# Shaping a minibinder against the protease Prp

The target is the ribosomal processing cysteine protease Prp from Lactobacillaceae: MIQATISRNATGQVTAFKLTGHADSGAYGQDIVCAAVSVLAISTINGIEQVARLQPVVQSDETNGGLLIADFTKLDLANTQLQTLLESFTLGLNDVATNYGDYIRVREQTR

The starting design, our first lead, is a 77-residue minibinder: SKLAKLLRYIRAAVQVVAIHGRRENGEPVSIEEVEEAIREVEEIIEEVERDGNEELAREFKELLDFLRRLLEELKSS

The predicted pose of the binder on its target:
């Protein structure tokens, strides 16, 4: 099962996201969901770097189902391109979770 | 534009998951629909590889493998 956390501040701006997918080896449906979520995350981070021209703090580890943490708290959170890309990511992630609640859990939290 | 490419990639990934979900729920999935998705993902892979993004290409190839297996199943029934 993939665990996804979207962090927001009090004004609703996205401040971070975290993806983990422990113990998902050999599960057929999990492989498809993992690939789709990876596309969403990689494309979003690439867009932030190449379109918004910002450098988020990114930590990744592809072992044992993978870990991805992206932190935007040191950036200008009011940047429109940043928040647009992050809201697009969040919408896509929620769409995946709607169809696949047994394979992915999405949480939102306020700091 | 770079933004349009990224949004296209996101949309394509969500579409593949939606196809998989409908199949898992016993909802109808047409051969034509799967063939169109394969074509879209194949074009994306060519572009992503041309751009040198091996990580993104690897993930789309996983989605493509699913679609191709599904197409075989639909044509065999």

The site is largely helical. Binder helix 1 lies across target Ser43, Leu40, Gly92 and Tyr100, while helix 3 follows the stretch from target Ile32 to Ile42. Below, residues belong to the binder unless marked as the target's. Every structure and binding outcome here is a model's prediction, not a measurement.

## H20L

His20, in helix 1, touches target Gly29 and Ile32 and hydrogen-bonds to target Tyr100. Is leucine better, worse or the same?

Result: Predicted better, so H20L is kept. Leu20 loses the side-chain hydrogen bond but retains a backbone one and the contact with target Ile32, which probably prefers a nonpolar neighbor.

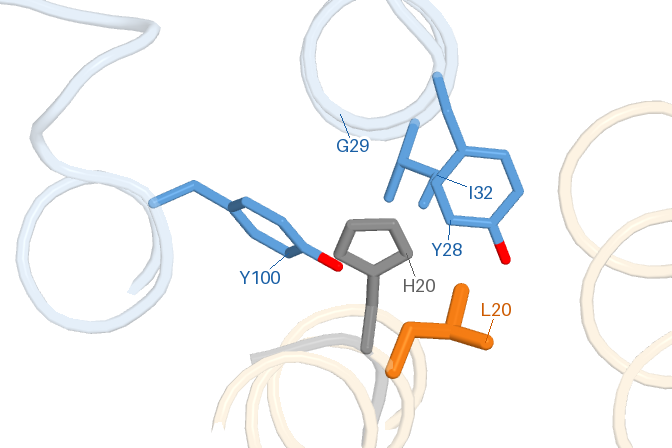
H20L, old side chain gray and new orange, with target Ile32 and Tyr100 in blue. Here and below, any dashes link polar atoms that lie close in one sampled model; only those that persist from model to model count as bonds in the text.

## L7F/E62I

Leu7 grazes target Ser88, and Glu62, in helix 3, grazes target Ala35. Would this mutant be preferred over the current lead?

Result: Yes, it is predicted to bind better, and both mutations stay. Ile62 settles against target Ala35, a plausible hydrophobic match, while Phe7 still makes little contact. Neither can be credited alone.

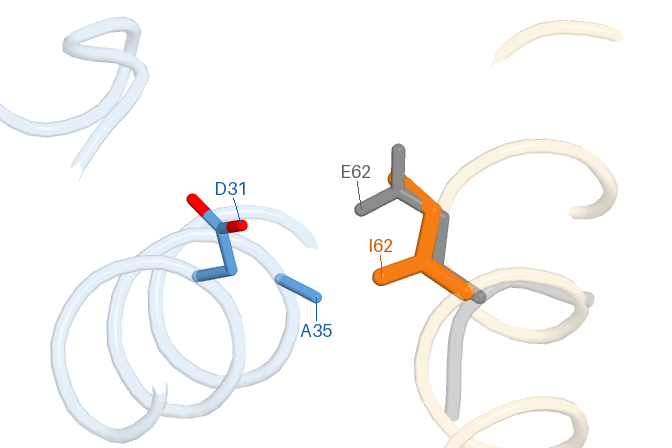
E62I beside target Asp31 and Ala35.

## G21Q/E59R

Gly21 skims target Asn99 and Tyr100; Glu59 rests on target Ser38. What should we expect?

Result: Likely impaired, so the lead stands. Gln21 hydrogen-bonds to the backbone of target Asn99, and Arg59 to target Ser38. These added contacts do not explain the loss.

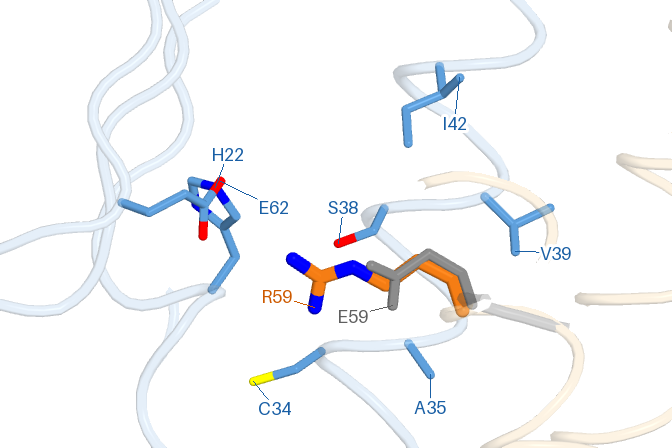
E59R near target Ala35 and Ser38.

## L3Y

Leu3, early in helix 1, scarcely reaches target Val51 and Leu85. Is tyrosine better, worse or the same?

Result: Better in the model, and adopted. Tyr3 contacts both and hydrogen-bonds to target Gln81. Its longer reach probably covers surface that leucine leaves open.

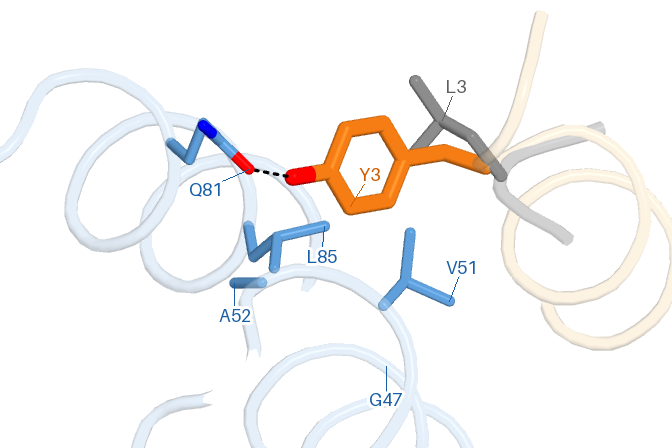
L3Y with target Val51, Gln81 and Leu85.

## K2T/L6N/G21I/E24I

Along helix 1, Lys2 touches target Val51, and Leu6 target Ser43 and Leu85. Gly21's backbone bonds to target Tyr100, and Glu24 brushes target Tyr28. Would this mutant be preferred?

Result: No, the current lead is predicted to bind far better. Asn6 hydrogen-bonds to target Ser43 and Thr44, but Val17 loses target Val96. Burying a polar amide may be costly, though any of the four mutations could contribute.

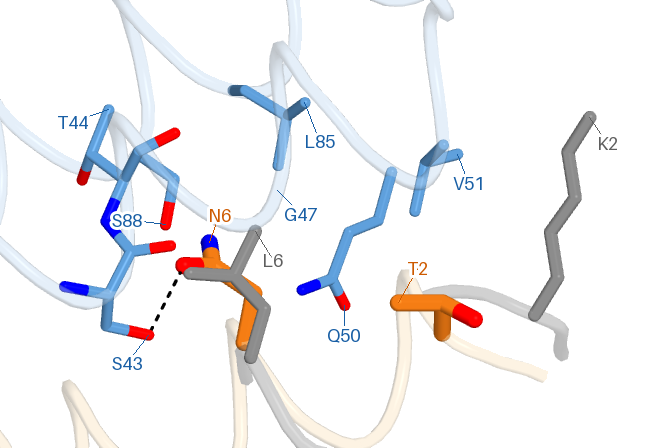
L6N and K2T near target Ser43, Thr44, Val51 and Leu85.

## I10M/A18K/E55A/F66A

Ile10 meets target Leu40, and Ala18 grazes target Asn99. Glu55 touches target Ile42 near the like-charged target Glu62, while Phe66 covers target Tyr28, Asp31 and Ile32. What is the expected outcome?

Result: Likely much impaired, and discarded. Lys18 gains a salt bridge to target Asp95 and Met10 reaches further, but both alanines shed contacts and Leu6 loses target Leu85. Lost packing may outweigh the gains.

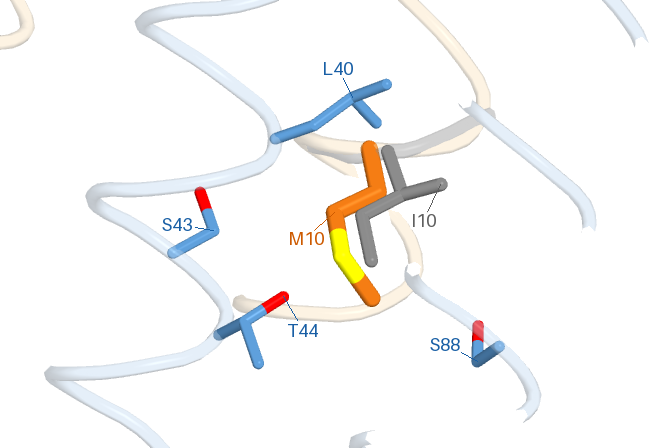
I10M among target Leu40, Ser43 and Ser88.

## L6I

Leu6 lies against target Ser43 and Leu85. Is its isomer better, worse or the same?

Result: Predicted better, and carried forward. Ile6 keeps both contacts and adds target Gly47, while Phe7 meets target Ser88. A closer fit seems to outweigh Tyr3's lost hydrogen bond.

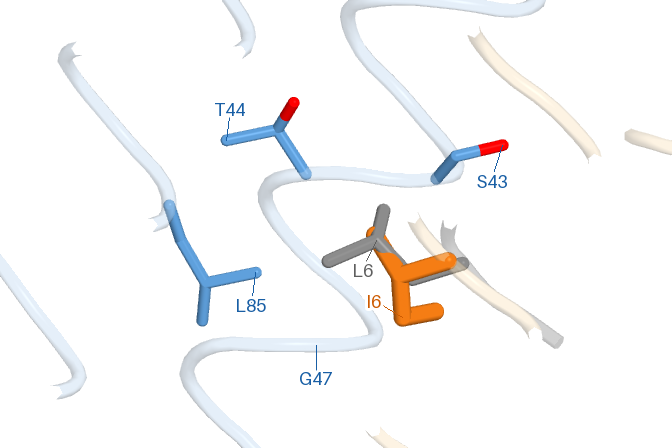
L6I with target Ser43, Gly47 and Leu85.

## K2R/I10L/G21H/N53D

Lys2 touches target Val51, Ile10 target Leu40, and Gly21 target Tyr100. Asn53, in a loop, skims target Ile42 and Asn46. Would you prefer this mutant?

Result: Yes, modelled binding improves, and all four mutations stay. Arg2, His21 and Asp53 hydrogen-bond to target Gln50, the Asn99 backbone and Asn46, respectively. Leu10 adds target Ser88, and Glu24 now bonds to target Tyr100. The benefit may be shared.

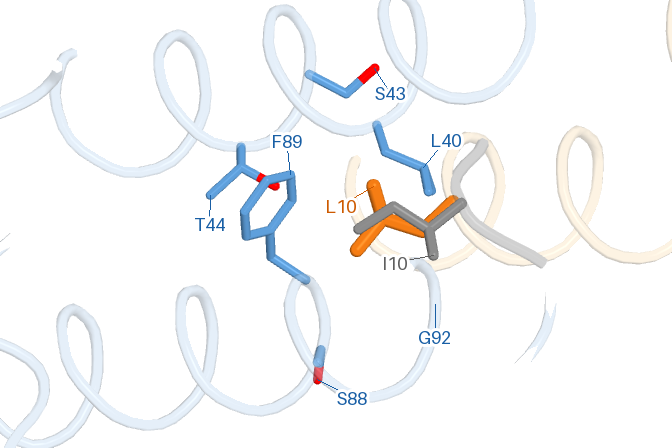
I10L between target Leu40 and Ser88.

## F7Y/E59F/I62V/L63A

Phe7 now covers target Thr84, Leu85 and Ser88. In helix 3, Glu59 meets target Ser38, Ile62 target Ala35, and Leu63 target Ala35 and Ala36. What do you expect?

Result: Likely severely impaired, and dropped. The binder cannot be placed reliably, so there are no contacts to explain why.

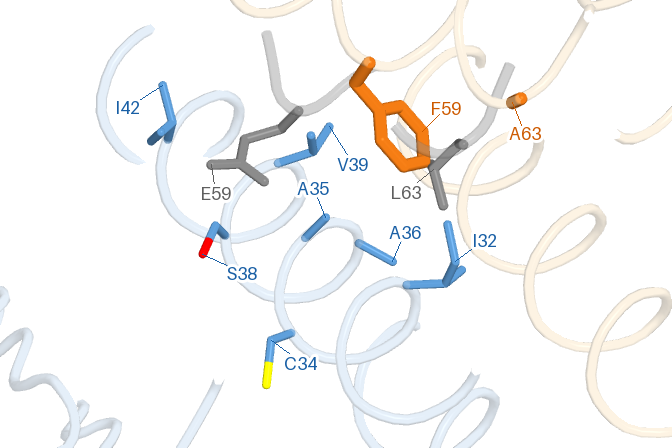
E59F and L63A near target Ala35, Ala36 and Ser38.

## H21W

His21 contacts and hydrogen-bonds to target Asn99 and Tyr100. Is tryptophan better, worse or the same?

Result: Predicted about the same, so histidine stays. Trp21 reproduces these interactions, and its extra ring apparently adds little.

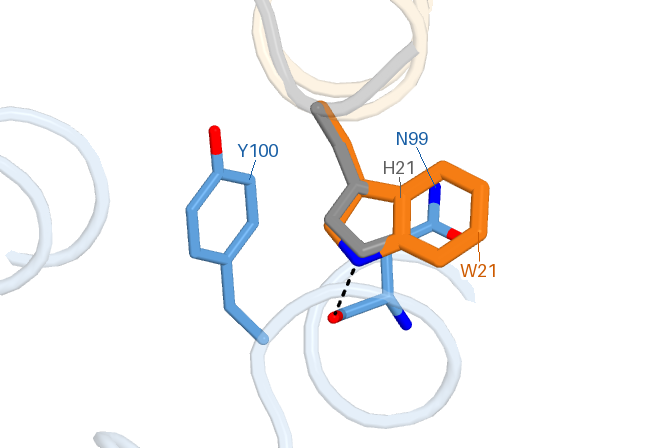
H21W beside target Asn99 and Tyr100.

## F66A

Phe66, in helix 3, spans target Tyr28, Asp31 and Ile32. Would alanine be preferred?

Result: No, neither is predicted to bind better, and the lead stands. Ala66 retains only target Ile32, suggesting that the ring's other contacts are dispensable.

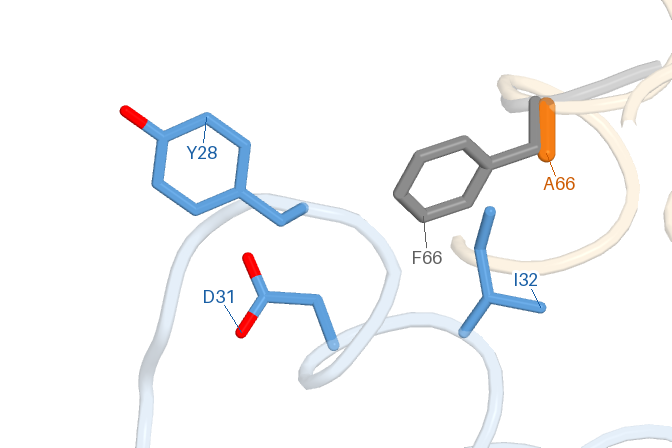
F66A with target Tyr28, Asp31 and Ile32.

## A18L/E24R/D53N/I62L

Ala18 lies just within reach of target Asn99, and Ile62 touches target Ala35. Glu24 and Asp53 hydrogen-bond to target Tyr100 and Asn46, respectively. How should this mutant fare?

Result: Likely far worse, and set aside. Both hydrogen bonds disappear as Arg24 turns to target Tyr103. That may matter more than the leucines' contacts with target Asn99 and Ala35, but no cause is isolated.

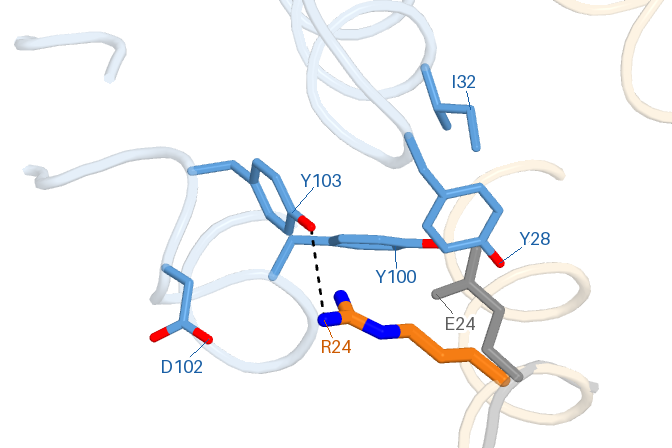
E24R near target Tyr28, Tyr100 and Tyr103.

## L20F

Leu20 sits against target Ile32. Is phenylalanine better, worse or the same?

Result: Predicted worse, so leucine stays. Phe20 adds target Tyr28, but Glu24 loses that contact and Phe7 loses target Thr84. With histidine also poorer, this spot seems to suit an aliphatic side chain over a ring.

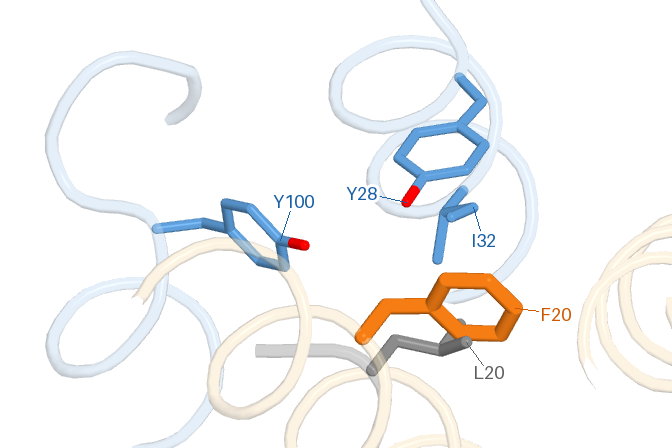
L20F with target Tyr28, Ile32 and Tyr100.

## E59A

Glu59 leans on target Ser38. Would alanine be preferred?

Result: No, computed binding is about equal, and Glu59 remains. Ala59 hardly reaches the target, so this contact probably contributes little.

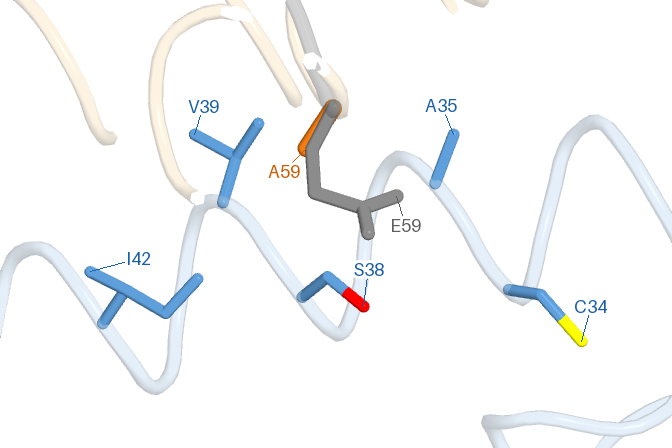
E59A near target Ala35, Ser38 and Val39.

## F7L/H21G/F60A/I62M

Phe7 lies over target Thr84, Leu85 and Ser88, and His21 against target Asn99 and Tyr100. Phe60 and Ile62 meet target Val39 and Ala35, respectively. What outcome is expected?

Result: Likely greatly impaired, and not kept. The binder shifts: Leu7 and Gly21 graze different target residues, while Ala60 and Met62 have no stable contact. Shrinking several contacting side chains together probably undermines the pose.

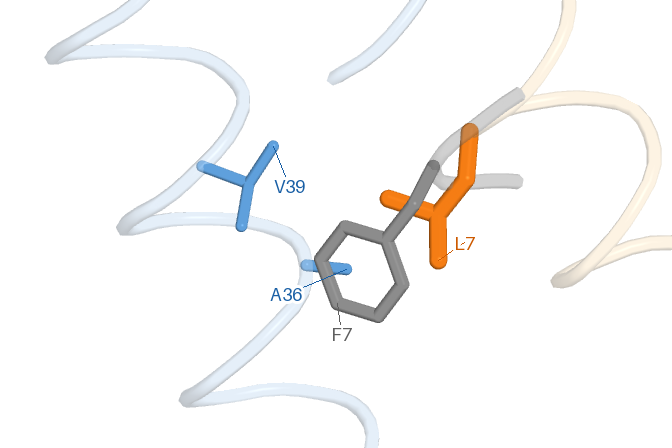
F7L near target Ala36 and Val39, with the old binder overlaid on the new pose.

## L10H

Leu10 sits between target Leu40 and Ser88. Is histidine better, worse or the same?

Result: About the same in the model, so leucine stays. His10 keeps both contacts, adds target Phe89 and hydrogen-bonds to target Ser43, Thr44 and Ser88. Those bonds may just repay the cost of removing a polar group from water.

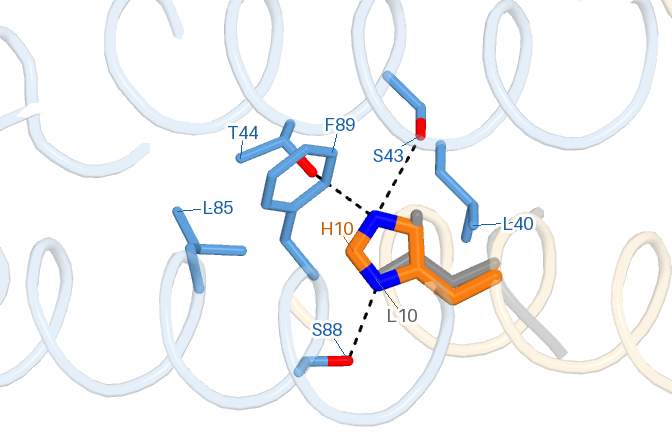
L10H among target Leu40, Ser43, Thr44 and Ser88.

## E24D

Glu24 touches target Tyr28 and hydrogen-bonds to target Tyr100. Would the shorter acid be preferred?

Result: No, neither has a predicted edge, and Glu24 stays. Asp24 bonds to both tyrosines, suggesting that either carboxylate suits their hydroxyls.

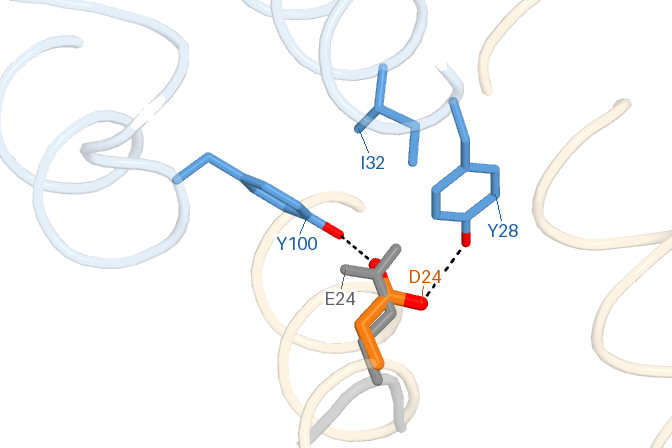
E24D with target Tyr28 and Tyr100.

## E59K

Glu59 contacts target Ser38. What should reversing its charge do?

Result: Binding is likely comparable, and the lead is unchanged. Lys59 makes the same contact, so charge appears unimportant here.

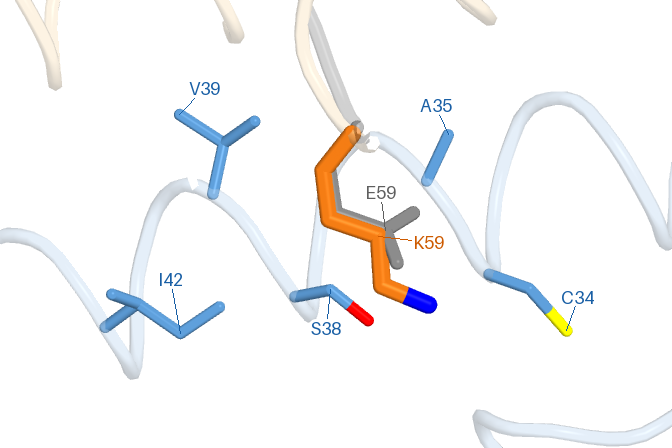
E59K beside target Ser38.

## L10Q

Leu10 touches target Leu40 and Ser88. Is glutamine better, worse or the same?

Result: Predicted about the same, and leucine is retained. Gln10 keeps both contacts and hydrogen-bonds to target Thr44 and Ser88, which probably offsets its polarity.

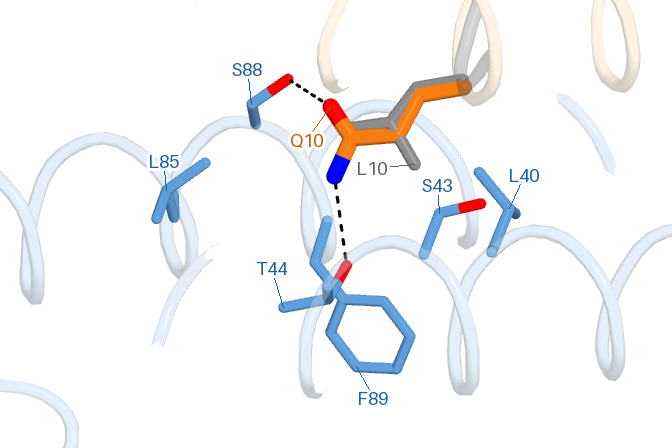
L10Q with target Leu40, Thr44 and Ser88.

## What Prp asks of a binder

The best design carries K2R/L3Y/L6I/L7F/I10L/H20L/G21H/N53D/E62I. It has a confidently modelled interface and is predicted to bind far better than the start.

Its sequence: SRYAKIFRYLRAAVQVVAILHRRENGEPVSIEEVEEAIREVEEIIEEVERDGDEELAREFKILLDFLRRLLEELKSS

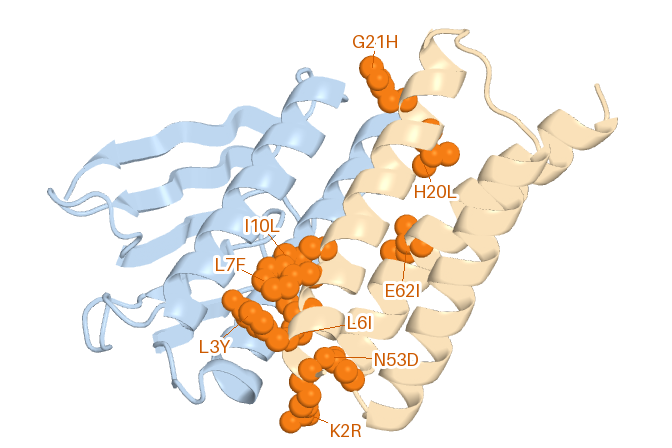
The final complex, target pale blue and binder pale orange, with mutated side chains as orange spheres.

The predictions favor a well-fitted, largely nonpolar face on helix 1. The clearest evidence supports tyrosine at 3 and isoleucine at 6, both near target Leu85, and leucine at 20 against target Ile32. Phe7, Ala13, Val14 and Val17 continue that face, while Leu56, Phe60, Ile62 and Leu63 supply another on helix 3, though none of these is tested alone.

The favored polar contacts, inferred partly from combined mutations, come from Arg2, a hydrogen-bonding ring at 21, and acids at 24 and 53. Position 10 accepts leucine or a polar side chain that reaches the target's hydroxyls, and positions 59 and 66 each tolerate alanine.

The predictions argue against histidine or phenylalanine at 20 and against trimming several hydrophobic contacts at once. Extra hydrogen bonds alone do not ensure better predicted binding.